# Fitting an antibody to a Fido domain

A glutamate sits near the end of an acid-rich helix, followed by an arginine and a tyrosine. It belongs to our target, a bacterial Fido domain-containing protein, and the binder is an antibody Fv. Every structure and binding outcome here is computed, not measured.

Target: MRFLSLEEVIIIHDDQIERYGGSHGIRDLFLLESAIARLQTTFGGTDLYPSIFLKAAVLAHSLIKNHAFVDGNKRTGTVSMLVFLEINEYKLNISQKKLVEIILKVESGKWSLERFKKTIDINSSKIVK

Starting design: VH: QITLKESGPTLVKPTQTLTLTCTFSGFSMSDDEVSVSWIRQPPGKALEWLASIYGTGQKYNNPSLKSRLTVTKDTSKNQVVLTMTNMDPVDTATYYCARPDRSIPYIRSFGIWGQGTLVTVSS VL: DIQMTQSPSSLSTSVGDRVTITCRASQDIYIKFAWYQQKPGKAPKLLIYAASSLQSGVASRFSGSGSGTDFTFTISSLQPEDVATYFCQQGMGGLWTFGQGTKLEIK

Predicted complex (target, then binder):
């Protein structure tokens, strides 16, 4: 299983600012590092987030909630999740509009992390090489 | 199938303004995830990126040419237009429009190219 | 500005030989890196994207490796149709820079 590094998430953020506009900059580097590191958290030697789809949900949720960038946190969280899935050979088949709606429900707390993970799971397909 | 094709003048006099059109099919600039870029290649020399425009309307010009370049889109016509002012014989090159296959942020490569159009700048 | 230093500038070798071409970026570009093939009078053809990923429809004898600043392109067994100019490209920071190219010929 391949994970995104701090550098990779920053590159994704810069790309999202390039595509959509907004201000560059990291507001809180510790919160950014914390969001990225959360995916590999263990409890008693056990992986706290064992599935790729749960890890993808956690990555998006943490990047959005931690608000580590000056601007573009929602887009960065969303695209980081998509890139994480793709480098692990999955493609998420959700329209851009629908994904924004889901992200807003996750951010507001209307959707649980488990519901978000399930939605990612059902709407992802394996990339055939 | 995605295709791109460059059109415009093949001969331009020094100091004139060049206008090139990239006409494409198989995608729309209403899609925020797409982009179209202009790249040129002088005969026997390296490729040079000129400008890019995203479906969002964000535009970027090569800093070495910044004030000379304007890139615009016409979403309804499936066209992207490059304007380059104050042409000089050193600007003689084949001009391409190109785009990435996919909109993954760290995939910053051009998988889809037009055939190119040679523009000669001479008196 | 990120500079790409490509080596060698030209290469002449035999059918069946292993071909190696290198590019060095002046700063860390992660994997925002690609290799292209160009034949006379034609548009560039993308071979390798994201430093090591093979473009669809490209023969498996072509490969790429590296990340950061040092990148390598390999043809495992040179074929006659591989006579072309090969060049690298970086896409870091909203800019694109191309290497000067390597002209590949068969002895």

H: and L: mark the binder's heavy and light chains, and target residues take no prefix. Numbering is sequential along each chain. Each mutant builds on the running best, and its replacements carry forward only if it improves on that design.

## H:Q58N and H:P105R

Problem: With H:Q58N and H:P105R, would you call the starting design a stronger or weaker binder?

Solution: Far stronger, by prediction. The start has no reliable placement on the target, but the mutant settles into one. In CDR-H2, H:Asn58 hydrogen-bonds to the backbone of Glu18 and rests against Arg19, while H:Arg105 in CDR-H3 only grazes Asp15 and Arg19. The shorter amide may suit that backbone, and removing proline may free CDR-H3, but their effects cannot be separated. Both carry forward.

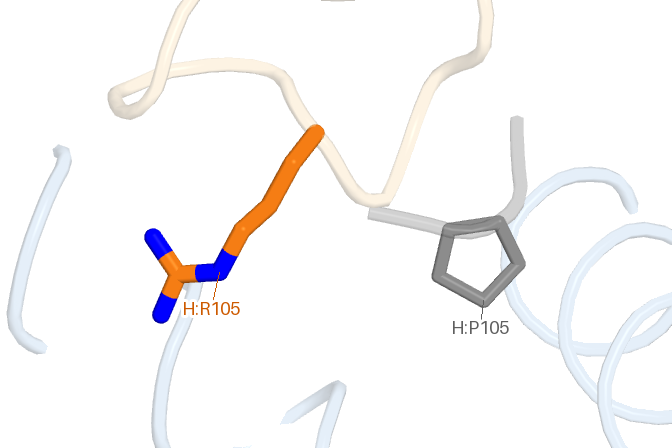
H:P105R, with the old binder laid onto the new pose and no target residue near enough to draw; close-ups show old side chains in gray, new ones in orange and target residues in blue. Here and below, any dashes link polar atoms that lie close in one sampled model; some don't hold up in repeat predictions, and the text doesn't count them.

## H:R105E and L:Y30W

Problem: Does the H:R105E, L:Y30W mutant bind more tightly or more loosely than the running best?

Solution: Far more loosely, the prediction says, with no dependable pose. Previously, L:Tyr30 in CDR-L1 lies against Glu7 and Ile10. Tryptophan may crowd that spot, or the new glutamate may be repelled by Asp15.

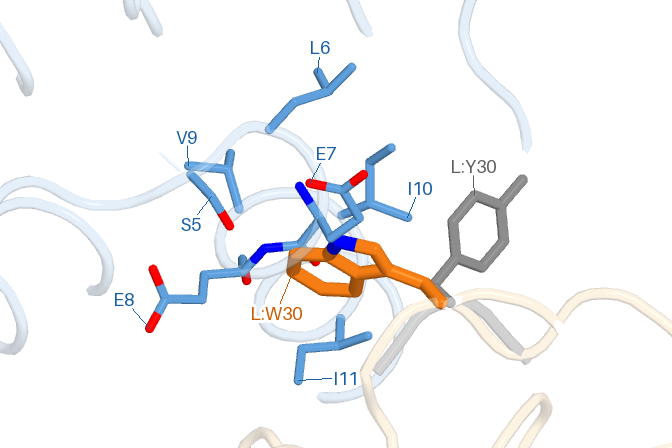
L:Y30W laid onto the earlier pose, near target Glu7, Ile10 and Ile11.

## H:N58Q and H:Y106F

Problem: Rank H:N58Q with H:Y106F against the running best: which binds more strongly?

Solution: The running best, by a wide predicted margin. H:Gln58 trades the Glu18 backbone bond and Arg19 contact for packing against Tyr20. H:Phe106 keeps tyrosine's contact with Val83 and adds Ile12, Asp15 and Val79, but contacts elsewhere with Glu8, Asp14 and Asp15 disappear. The extra packing apparently does not repay the losses.

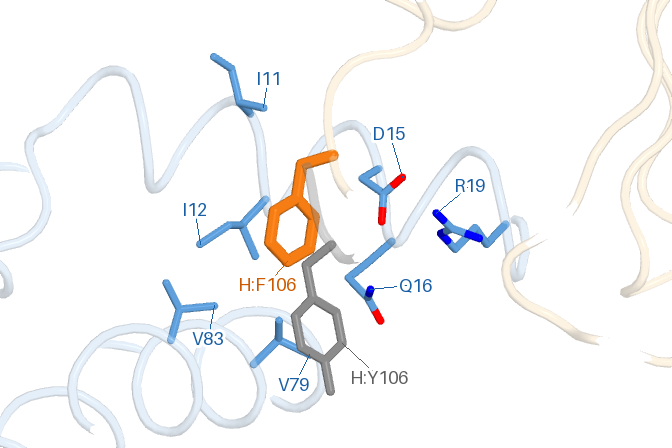
H:Y106F among target Ile12, Asp15, Val79 and Val83.

## H:I104L and L:G93Q

Problem: Say we introduce H:I104L and L:G93Q. Gain, loss, or no real change in binding?

Solution: A large predicted loss. In CDR-L3, the backbone of L:Gly93 hydrogen-bonds to Asp14 and Glu18, whereas glutamine leans on His24 instead. The salt bridge from L:Lys32 to Glu18 also goes, although H:Asp32 gains a backbone bond to Arg19. Neither H:Ile104 nor its replacement makes steady contact. A side chain in place of glycine may pull CDR-L3 off the acids.

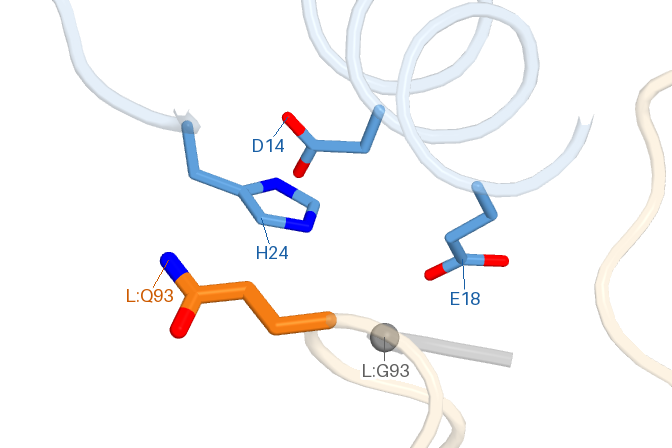
L:G93Q beside target Asp14, Glu18 and His24.

## H:T56D and H:S103K

Problem: Should H:T56D with H:S103K count as a gain-of-binding mutant?

Solution: No, predicted binding falls sharply, and the placement becomes uncertain. H:Thr56 bonds to the backbone of Arg19 and nestles against Arg19 and Tyr20, while H:Ser103 just brushes Glu86. Aspartate lacks threonine's hydroxyl donor and methyl group, a plausible cost, though the lysine may contribute.

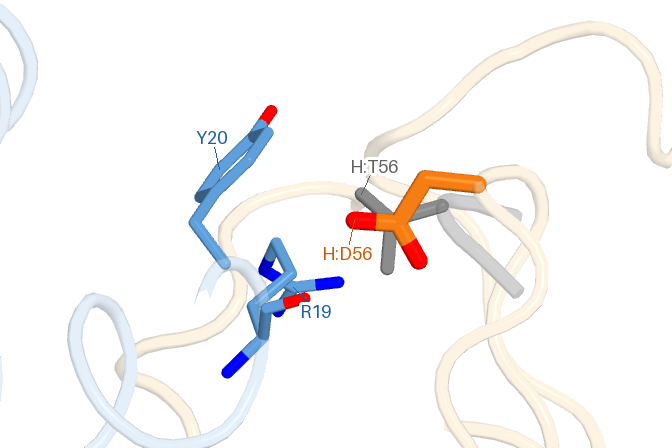
H:T56D laid onto the earlier pose, beside target Arg19 and Tyr20.

## L:Y30N and L:G94E

Problem: Would L:Y30N and L:G94E make a stronger or weaker binder?

Solution: Much weaker, as modelled. The small L:Asn30 hardly reaches Glu7 and Ile10, where the ring packs. L:Glu94 loses glycine's backbone bond to Glu18, and neighbouring L:Met92 and L:Gly93 lose their hold on Asp14. Both reduced packing and charge repulsion could be responsible.

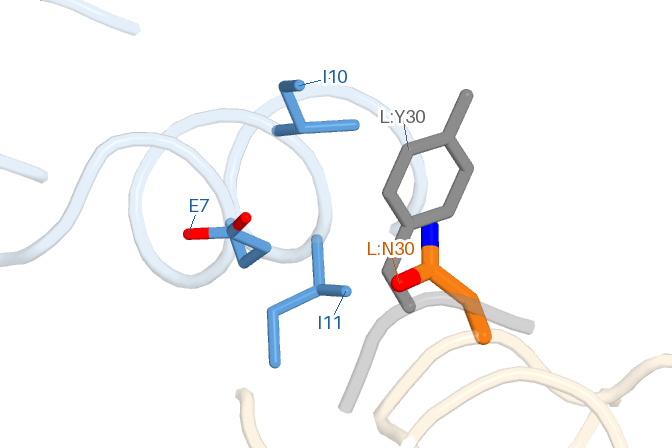
L:Y30N with target Glu7, Ile10 and Ile11.

## H:F110R and L:G91S

Problem: With H:F110R and L:G91S, is the target held more tightly or more loosely?

Solution: More tightly, by prediction. Neither phenylalanine nor arginine at H:110 in CDR-H3 touches the target steadily, and L:Ser91 in CDR-L3 skims Asp14 and Glu18 just as glycine does. H:Arg108 even loses its salt bridges to Asp15 and Glu18, so the contacts do not explain the gain. Both replacements join the running best.

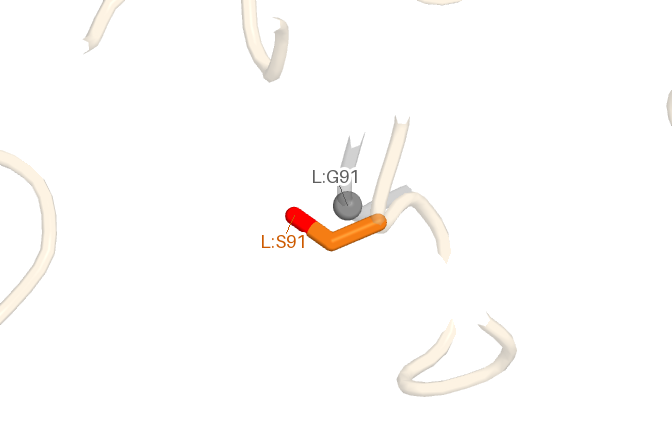
L:G91S, with no target residue close enough to draw.

## H:R105W and L:M92K

Problem: Which binds more strongly, the running best or the mutant with H:R105W and L:M92K?

Solution: Neither; their predicted binding looks equivalent. H:Trp105 settles against Leu82, where arginine only brushes Leu82 and Glu86. L:Lys92 keeps just a trace of methionine's contact with Asp14 and forms no salt bridge. The effects may cancel or both be small, and neither replacement is kept.

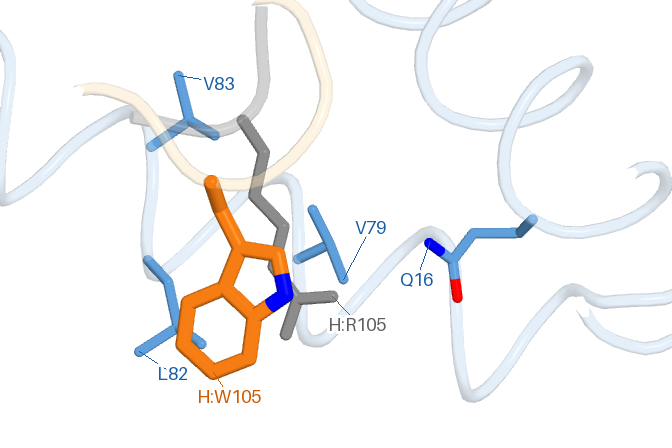
H:R105W near target Val79, Leu82 and Val83.

## L:K32F and L:G93N

Problem: Suppose we build in L:K32F and L:G93N. Gain, loss, or no real change?

Solution: A large computed loss. L:Lys32 forms salt bridges with Asp14 and Glu18, while phenylalanine offers only packing against Ile10, Ile11 and Asp14. L:Asn93 keeps the backbone bond to Asp14 and adds a hydrogen bond to His24. Elsewhere, H:Arg105 gains a salt bridge to Glu86, but H:Tyr60 loses its bond to the Glu18 backbone. Depriving the acids of their lysine is a likely cost, though it is not tested alone.

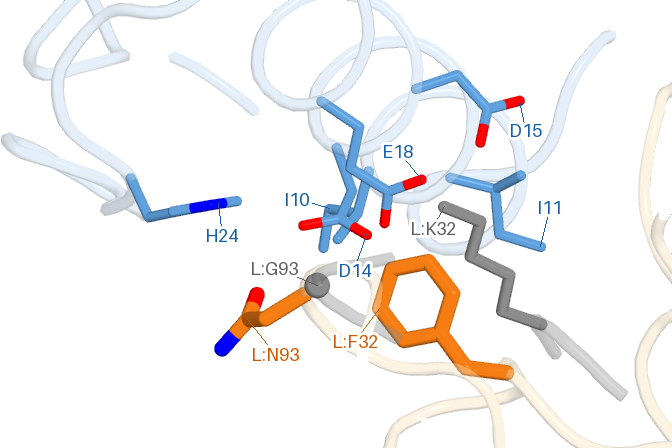
L:K32F and L:G93N with target Ile10, Ile11, Asp14, Glu18 and His24.

## H:R105S and L:I29D

Problem: Do H:R105S and L:I29D amount to a gain in binding?

Solution: No, a steep drop is predicted. H:Ser105 retains a faint contact with Glu86, and L:29 has no steady contact before or after. Nearby, however, L:Ile31 leaves Glu7, Glu8 and Ile11, while L:Tyr30 picks up target Ile26 and Leu29. This suggests that L:Ile29 helps position CDR-L1 from behind.

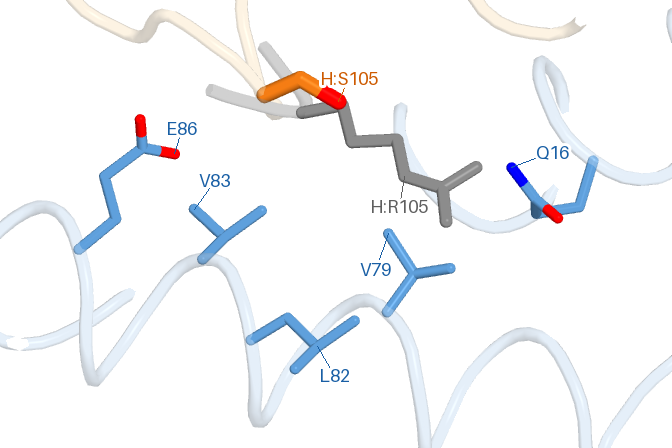
H:R105S near target Leu82, Val83 and Glu86.

## H:N58D and L:G94D

Problem: If we make H:N58D and L:G94D, is the binder stronger or weaker?

Solution: Far weaker in the prediction, with no trustworthy pose. Aspartate cannot donate asparagine's side-chain hydrogen bond to the Glu18 backbone, and L:Gly94 sits at the edge of Asp14 and Glu18. Both replacements bring negative charge toward acids, which probably repel it.

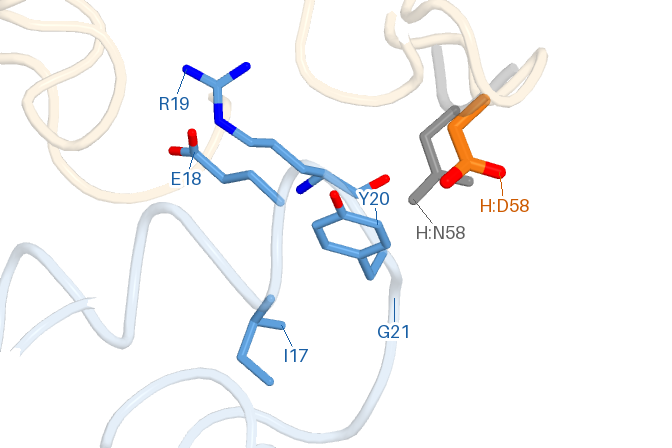
H:N58D laid onto the earlier pose, near target Glu18, Arg19 and Tyr20.

## H:N58R and L:I31G

Problem: Do H:N58R and L:I31G tighten or loosen binding?

Solution: They are predicted to loosen it. H:Arg58 preserves the Glu18 backbone bond and Arg19 contact, and extends to Tyr20 and Gly21. But where L:Ile31 fits against Glu7, Glu8 and Ile11, glycine scarcely reaches Ile11. The missing packing may outweigh anything arginine adds.

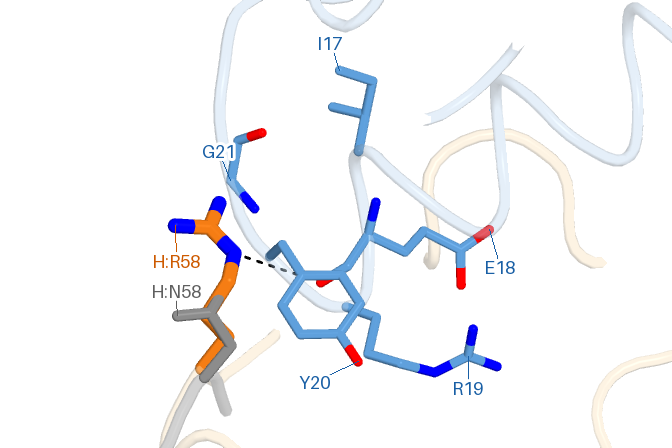
H:N58R alongside target Glu18, Arg19, Tyr20 and Gly21.

## L:G93R and L:G94V

Problem: Rank L:G93R with L:G94V against the running best: which is stronger?

Solution: The running best is predicted to be far stronger, and the mutant finds no convincing placement. L:Gly93 bonds to Asp14 through its backbone, with L:Gly94 grazing Asp14 and Glu18. Although arginine complements their charge, the loop may need glycine's small size and flexibility.

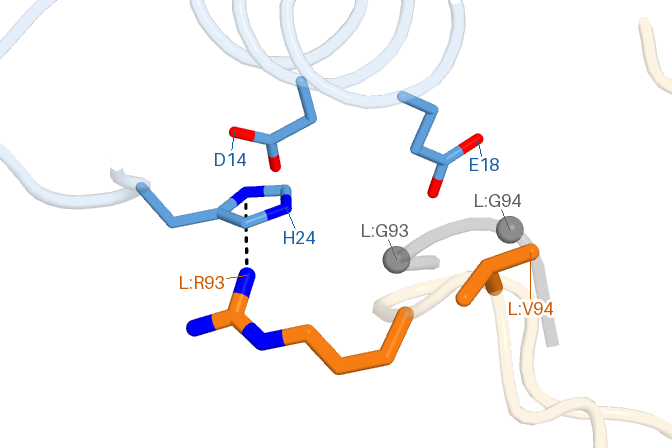
L:G93R and L:G94V with target Asp14, Glu18 and His24.

## H:I104L and L:Y30F

Problem: Say we make H:I104L and L:Y30F. Gain, loss, or no real change?

Solution: A large predicted loss. Leucine grazes Val83 as isoleucine does, and phenylalanine keeps tyrosine's contacts with Glu7 and Ile10. Yet L:Ile31 loses Glu8, and L:Met92 and L:Gly93 lose their hold on Asp14. Contacts at the replaced positions do not explain this shift.

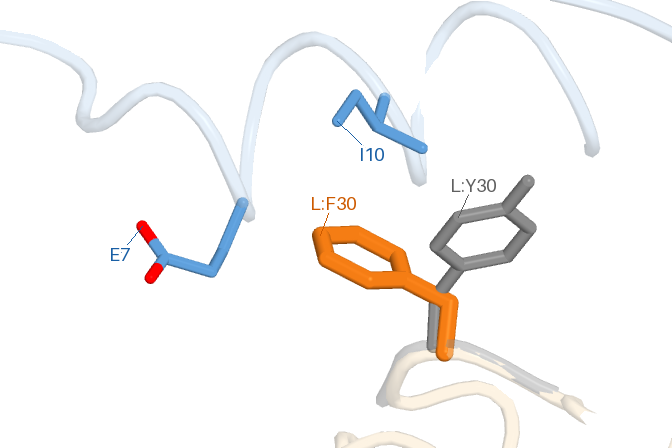
L:Y30F by target Glu7 and Ile10, with the old binder laid onto the new pose.

## What this target wants

The best design overall carries H:Q58N, H:P105R, H:F110R and L:G91S. Its interface is confidently modelled, and its predicted binding is far better than the start's.

Final design: VH: QITLKESGPTLVKPTQTLTLTCTFSGFSMSDDEVSVSWIRQPPGKALEWLASIYGTGNKYNNPSLKSRLTVTKDTSKNQVVLTMTNMDPVDTATYYCARPDRSIRYIRSRGIWGQGTLVTVSS VL: DIQMTQSPSSLSTSVGDRVTITCRASQDIYIKFAWYQQKPGKAPKLLIYAASSLQSGVASRFSGSGSGTDFTFTISSLQPEDVATYFCQQSMGGLWTFGQGTKLEIK

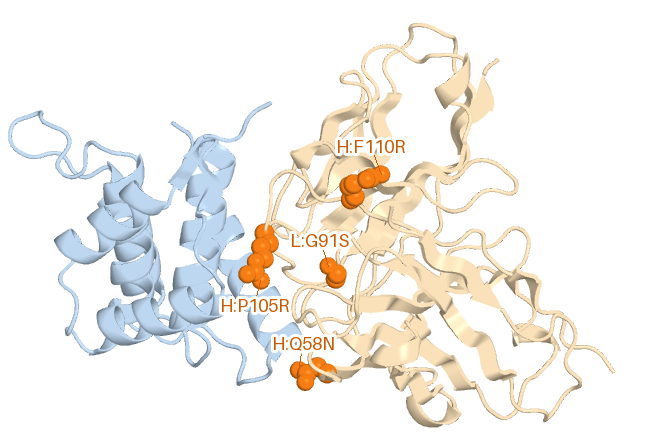
The final complex, with the target pale blue, the binder pale orange and side chains that differ from the start as orange spheres.

The predictions favor neutral hydrogen-bond donors around Glu18 and Arg19. H:Tyr54 bonds to Glu18, while H:Thr56, H:Asn58 and H:Tyr60 engage the target backbone. Alongside them, H:Asp32 meets Tyr20 and the backbone of H:Glu33 bonds to Arg19.

On the light chain, they favor a positive L:Lys32 pairing with Asp14 and Glu18, L:Met92 against Asp14, and glycines at L:93 and L:94, the former offering its backbone to Asp14. Aromatic L:Tyr30 and hydrophobic L:Ile31 cover the stretch from Glu7 to Ile11.

Because replacements come in pairs, single-position lessons remain inferences. Still, the predictions disfavor new acids near this acidic surface, side chains on those glycines, and changes to L:29 through L:32. They also favor preserving the hold on Asp14 and Glu18 over adding contacts around His24 or Val83.